The target is region 4 (type 2) of an RNA polymerase sigma factor 70 domain-containing protein from Sphingomonas.

Target sequence: MTRDHQLQARWRAWHALPHRDRAIFASVRIDGLDYDEAARSHGCTANDVEQVIVRVLVALMEAEDAAPP

Starting nanobody, numbered sequentially: QVQLVESGGGLVQAGGSLRLSCAASGSTEIMDLMGWYRQAPGKQRELVAAIGSARTTIYGDFVKGRFTISRGNAKNTVYLQMNSLSVEDTAVYYCAALLFMAQLDPDGYWGQGTQVTVSS

The predicted pose of the binder on its target:
């Protein structure tokens, strides 16, 4: 039950992210591009890619229903 | 099986400093995200600070430069240096970590929490 709630919350949070953030994150974590490759693909800097990665991860963590004890 | 071990909390006078530590054990992987959330009685949990595996950081708006998160030399260890503490910083501070698995299925981990109490 708790894991099912976490998955639902993550799914909602993922789909609430800006399309560009999802695309950049997927380029790195699914397509396997390094930060420079992803930056070139999306017309930004490697630092921009790093910022997107951290923002997405924080959003997914905040959305999980398994709150601190 | 990943477990987070927190330390460094306690009682401090306003204007003082504390340094929180957190180590994640049981993982062969570097955590994609580590950081702290806090919760005061009757309030919602809020982000204090988080740091990615490439050391990019994010802070909650209330931090205003007073706190610094860093990754330690030991694998999956983070520190939160808290300076210029005020009564409003009194809360339980929870270490948090996220390990991203394939197919956008991250595992999240939480510590037991450490009390920080700031006296006036």
């Amino acid at each position: 039950m708790t894991r099912d709630h976490q998955l639902q919350a993550r799914w909602r949070a993922w789909h609430a992210l800006p399309h560009r953030d999802r695309a950049i994150f997927a380029s790195v974590r699914i397509d396997g591009l390094d930060y420079d490759e992803a930056a070139r693909s999306h017309g930004c800097t490697a630092n921009d890619v790093e910022q997107v990665i951290v923002r997405v991860l924080v959003a997914l963590m905040e959305a999980e229903d398994a709150a601190p004890p | 099986q990943v477990q987070l071990v927190e330390s460094g909390g306690g009682l401090v006078q306003a204007g003082g400093s504390l340094r929180l530590s957190c180590a994640a054990s049981g993982s062969t992987e570097i955590m994609d995200l580590m950081g702290w959330y806090r919760q005061a009685p009757g309030k919602q949990r809020e982000l204090v600070a988080a740091i990615g595996s490439a050391r990019t950081t994010i802070y909650g708006d209330f931090v205003k430069g007073r706190f610094t998160i860093s990754r330690g030399n030991a694998k999956n260890t983070v520190y939160l240096q808290m300076n210029s503490l005020s009564v409003e910083d009194t809360a339980v501070y929870y270490c948090a970590a996220l390990l991203f698995m394939a197919q956008l299925d991250p595992d999240g981990y939480w510590g037991q929490g450490t009390q920080v109490t700031v006296s006036s």

Every verdict on binding here comes from a prediction, and the structures too are computed rather than measured.

## Candidate 1: G52D+D105N

The binder's Gly52, in CDR2, grazes target Val54, while Asp105 in CDR3 forms salt bridges with target Arg3 and Arg10. With both edited, the candidate ranks worse, and the start remains the running best. No reliable pose emerges, so the cost could lie in placing a charge beside valine, losing the bridges, or both.

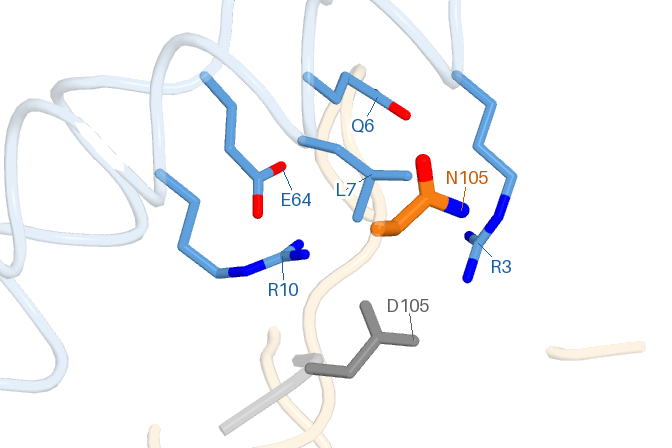
D105N laid onto the earlier pose near target Arg3 and Arg10, with the old side chain gray, the new one orange and target residues blue. Only one of the repeated predictions is pictured each time, with dashes for its possible hydrogen bonds; the description keeps to bonds found in a majority of the models.

## Candidate 2: A50L+F100L

Ala50 in CDR2 lightly touches target Val58. Phe100 in CDR3 rests against target Phe25 and Arg29, its backbone hydrogen-bonding to the arginine. Predicted affinity is lower with two leucines, and both are dropped. The pose is too uncertain to show which is responsible.

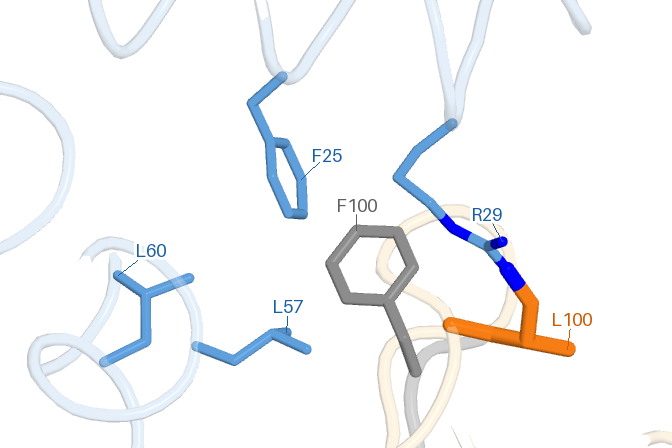
F100L near target Phe25, Arg29, Leu57 and Leu60.

## Candidate 3: F100M+P106V

Phe100, against target Phe25 and Arg29, now changes alongside CDR3's Pro106, which contacts target Arg10 and Leu60. This pair ranks far better and becomes the running best.

Met100 loses the backbone hydrogen bond but keeps both neighbors and reaches target Leu57, which binder Asp32 stops touching. Val106 gives up Leu60, stays against Arg10 and adds a backbone hydrogen bond to it. Methionine's flexibility and a backbone freed from proline may both help, though neither edit is tested alone.

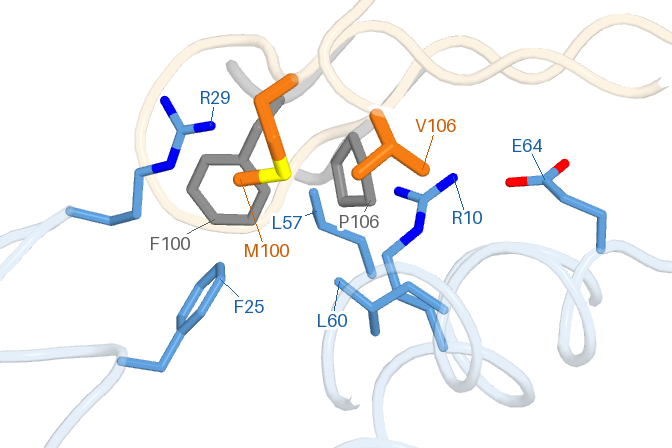
F100M+P106V among target Arg10, Phe25, Arg29, Leu57 and Leu60.

## Candidate 4: D32Y

In the running best, Asp32 of CDR1 forms a salt bridge with target Arg29. The tyrosine variant is expected to be a much weaker binder and is discarded. It cannot be placed with confidence, but losing the charge pair is a plausible cause, as is the ring's bulk.

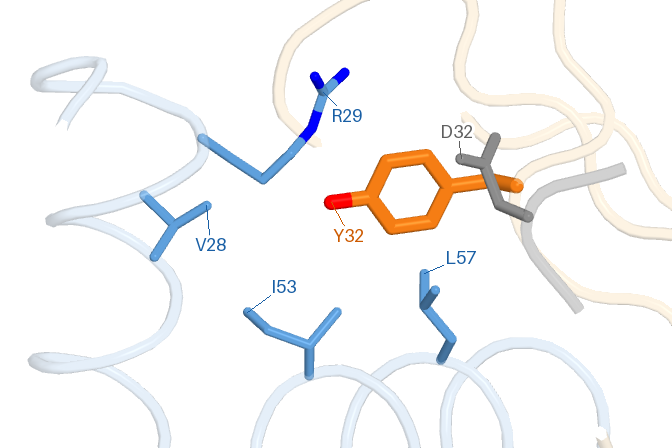
D32Y beside target Val28, Arg29, Ile53 and Leu57.

## Candidate 5: D105N

Binder Asp105, now salt-bridged to target Arg10, becomes its neutral counterpart. The ranking hardly moves, and aspartate stays. Asn105 only brushes Arg10, so this bridge seems dispensable. That casts suspicion on G52D in candidate 1, although the surrounding loop has since changed.

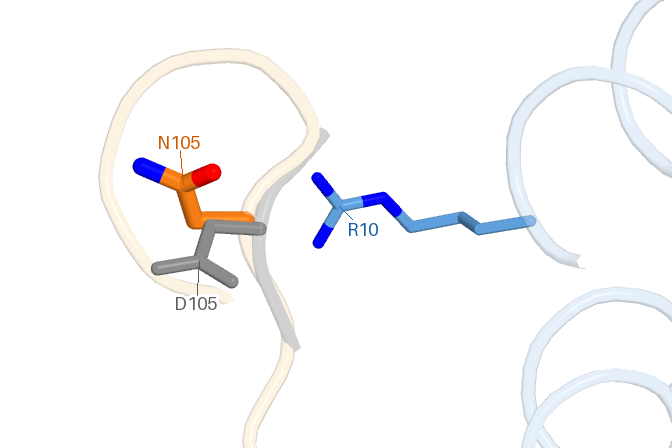
D105N next to target Arg10.

## Candidate 6: D32I

Here a branched hydrocarbon replaces binder Asp32, the partner of target Arg29. Predicted affinity is far lower, so Asp32 is retained. Again there is no trustworthy pose. Two differently shaped, uncharged replacements both cost heavily, suggesting that the negative charge matters.

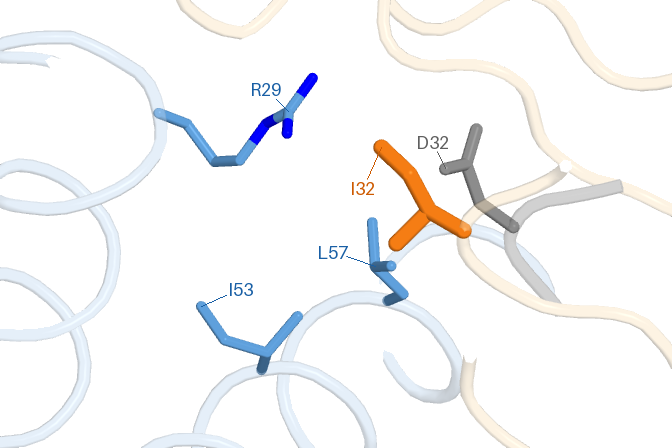
D32I near target Arg29, Ile53 and Leu57.

## Candidate 7: Q103L

Gln103 in CDR3 has no lasting contact with the target. With leucine there, the candidate ranks better and takes over as the running best.

Leu103 settles against target Trp14 and Phe25. Its neighbor Leu104 gains contact with target Arg10 and Trp11, while binder Asp105 loses its bridge to Arg10. Covering aromatic rings with a nonpolar side chain probably outweighs that loss.

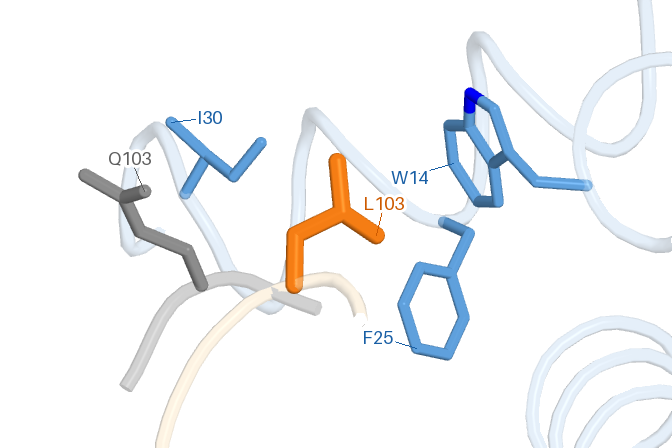
Q103L by target Trp14, Phe25 and Ile30.

## Candidate 8: I58L+G108V

Ile58 in CDR2 leans on target Val54, and Gly108 in CDR3 skims target Met61 and Glu64. The edited design is expected to be a stronger binder, and both edits carry forward.

Leu58 spans target Val54 and Val58, and Val108 sits against Met61 and Glu64. Binder Leu33 and Tyr37 also gain contact with Met61, as Trp110 loses it. Fuller coverage of this helical surface is the likely benefit, though the credit cannot be divided.

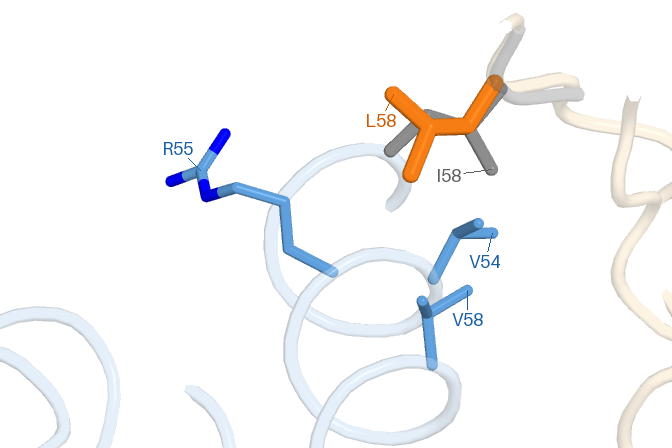
I58L alongside target Val54, Arg55 and Val58.

## Candidate 9: G52T

Binder Gly52, lacking a side chain, scarcely reaches target Val54. Predicted affinity is higher with threonine, making this the running best.

Thr52 nestles against Val54, although contacts elsewhere with target Tyr35, Gln51 and Leu7 fall away. Its methyl group may fill a small nonpolar gap, which the charged aspartate of candidate 1 would suit poorly.

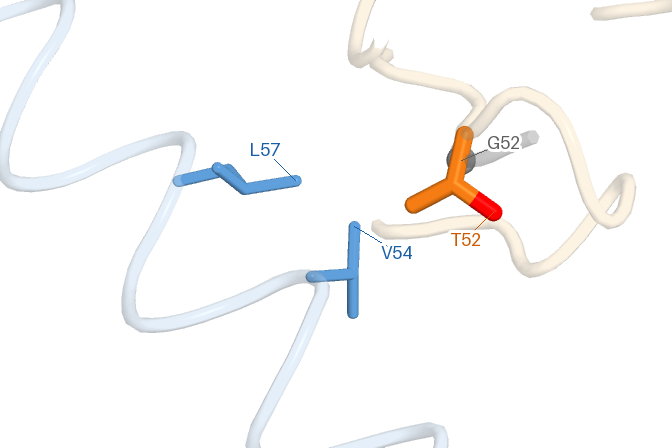
G52T near target Val54 and Leu57.

## Candidate 10: T57H+M100V

Thr57 in CDR2 makes glancing contact with target Gln51 and Val54, while binder Met100 lies across target Phe25, Arg29 and Leu57. The pair ranks worse and is set aside.

His57 is as peripheral as threonine. Val100 touches Arg29 and hydrogen-bonds to it through the backbone, but loses Phe25 and Leu57. Valine's shorter reach is the likelier culprit, though T57H may contribute.

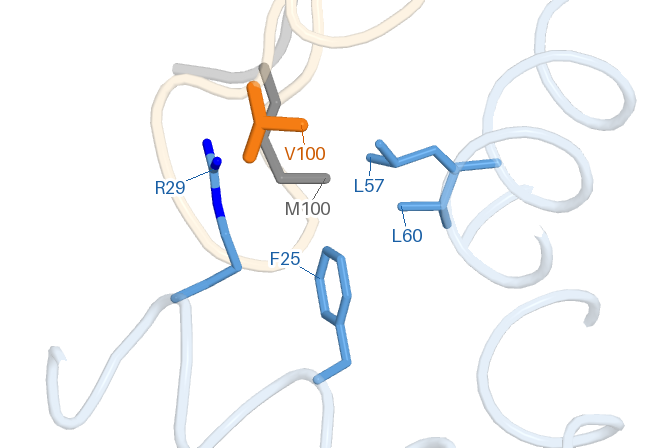
M100V among target Phe25, Arg29, Leu57 and Leu60.

## Candidate 11: M101R

Met101 in CDR3 has no consistent partner on the target. Arginine leaves predicted affinity about level and is not adopted. It finds no partner either, which may be why such different chemistry matters so little.

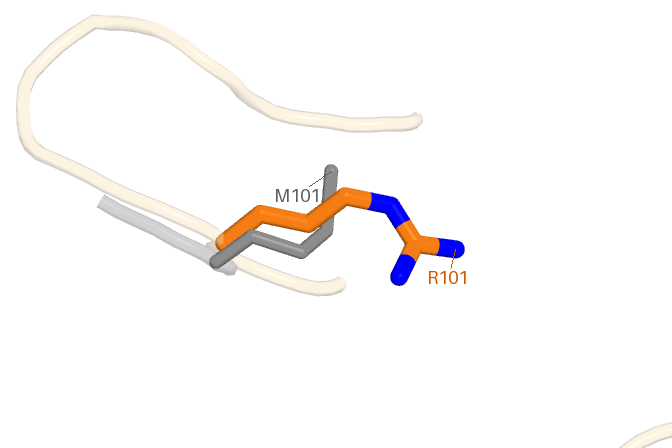
M101R, with no target residue close enough to draw.

## Candidate 12: L104Y

Leu104 in CDR3 contacts target Arg10, Trp11 and Trp14, with a backbone hydrogen bond to Arg10. Tyrosine ranks about the same, so leucine stays.

Tyr104 keeps those neighbors and adds target Leu7 but loses the hydrogen bond. Other CDR3 residues gain contacts with target Leu7, Leu57 and Leu60. Gains and losses may cancel; extra contacts alone do not guarantee a better ranking.

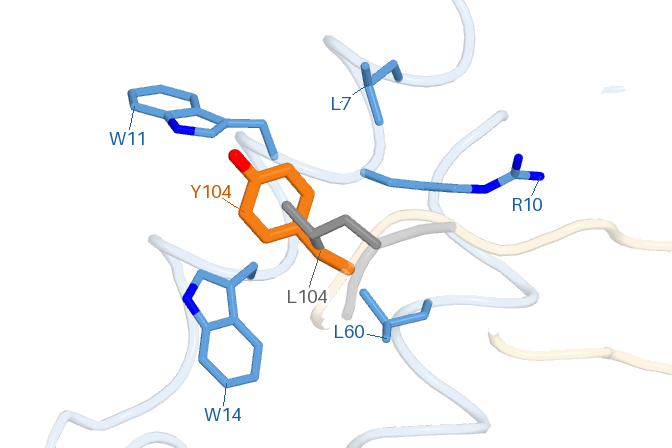
L104Y among target Leu7, Arg10, Trp11 and Trp14.

## Candidate 13: L98Y+V106I

In CDR3, Leu98 presses against target Leu60 and Met61, and Val106 against target Arg10. Enlarging both gives a far lower predicted affinity, and neither edit is kept.

Tyr98 adds target Leu57 and Ile106 still meets Arg10, but binder Val108 loses Met61. Crowding is possible, though these contacts do not explain so large a drop.

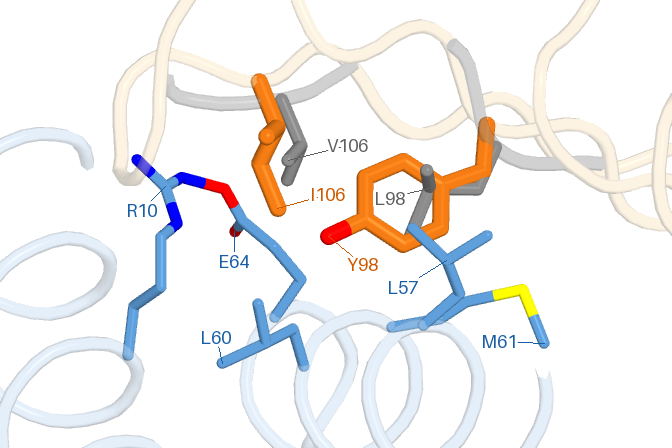
L98Y+V106I near target Arg10, Leu57, Leu60 and Met61.

## Candidate 14: A96L+L103K

CDR3's Ala96 touches target Met61, while Leu103 covers target Trp14 and Phe25. This candidate ranks far worse, leaving the running best unchanged.

Leu96 still meets Met61, but Lys103 has no stable contact. Binder Leu98 loses target Leu60 and Leu104 stops resting on target Arg10, although Asp105 regains its bridge there. Putting a charge in place of a nonpolar contact probably hurts, and bulk at 96 may too.

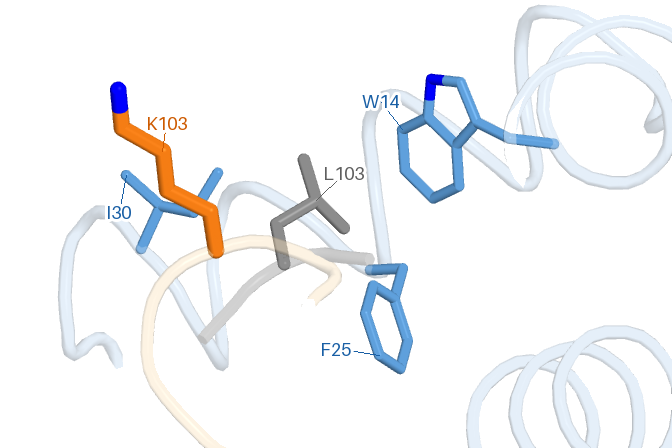
L103K by target Trp14, Phe25 and Ile30.

## Candidate 15: L98I+M100E

Binder Leu98 sits on target Leu60 and Met61, and Met100 on target Phe25, Arg29 and Leu57. The variant is expected to be a weaker binder and goes no further.

Ile98 keeps the same partners. Glu100 forms a salt bridge with Arg29 but loses Phe25 and Leu57, and binder Asp32 loses its own bridge. The design seems to swap one charge pair for another while surrendering nonpolar contact, though L98I could share the blame.

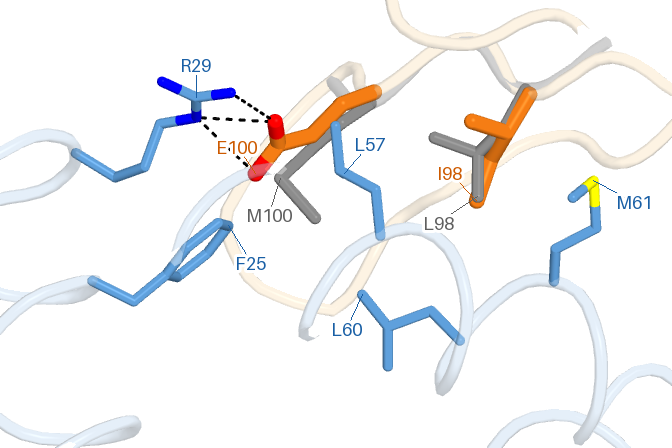
L98I+M100E among target Phe25, Arg29, Leu57, Leu60 and Met61.

## Candidate 16: L103I

Binder Leu103, against target Trp14 and Phe25, becomes its isomer. Predicted affinity is essentially unchanged, and leucine remains. Ile103 holds both aromatic contacts and adds target Ile30, suggesting that nonpolar character matters more here than exact branching.

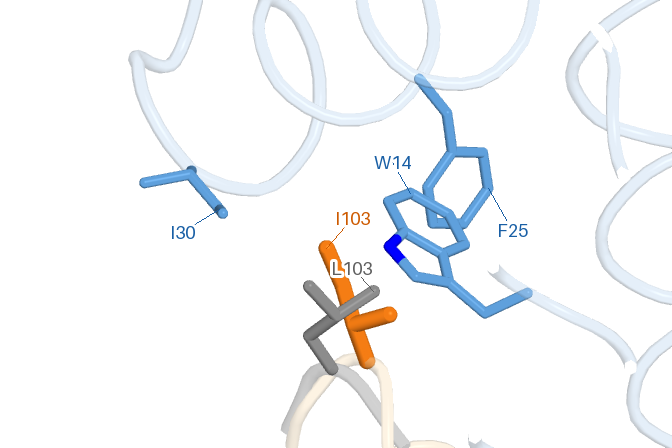
L103I beside target Trp14, Phe25 and Ile30.

## What this target wants

The overall best is candidate 9, carrying G52T+I58L+F100M+Q103L+P106V+G108V. It ranks far better than the start, with a confidently predicted interface.

Final sequence: QVQLVESGGGLVQAGGSLRLSCAASGSTEIMDLMGWYRQAPGKQRELVAAITSARTTLYGDFVKGRFTISRGNAKNTVYLQMNSLSVEDTAVYYCAALLMMALLDVDVYWGQGTQVTVSS

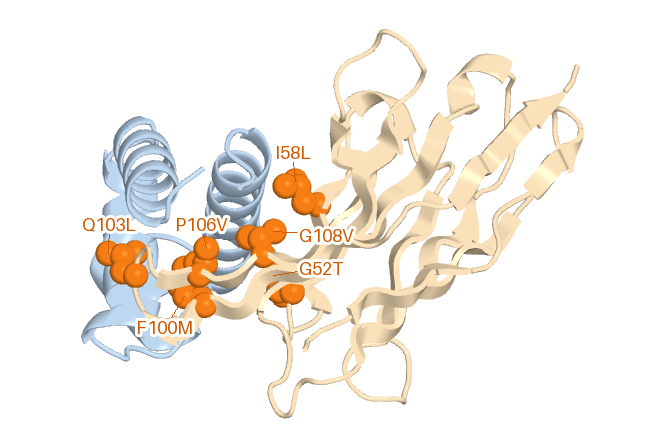
The whole final complex, with the target pale blue, the binder pale orange and side chains that differ from the start as orange spheres.

The predictions favor nonpolar coverage of the target's helices. In CDR3, that means leucine or isoleucine at 103 for target Trp14 and Phe25, and leucine or tyrosine at 104 for target Arg10, Trp11 and Trp14. Flexible Met100, reaching target Phe25 and Leu57, is favored together with Val106. Binder Thr52 and Leu58 cover target Val54, while binder Leu33, Tyr37, Ala96, Leu98 and Val108 surround target Met61.

The charge to preserve is binder Asp32, opposite target Arg29, whereas binder positions 101 and 105 tolerate the charge changes tried. Paired edits suggest, less certainly, what else to avoid: charges at 52, 100 and 103, shorter side chains at 100, and extra bulk at 96 and 98.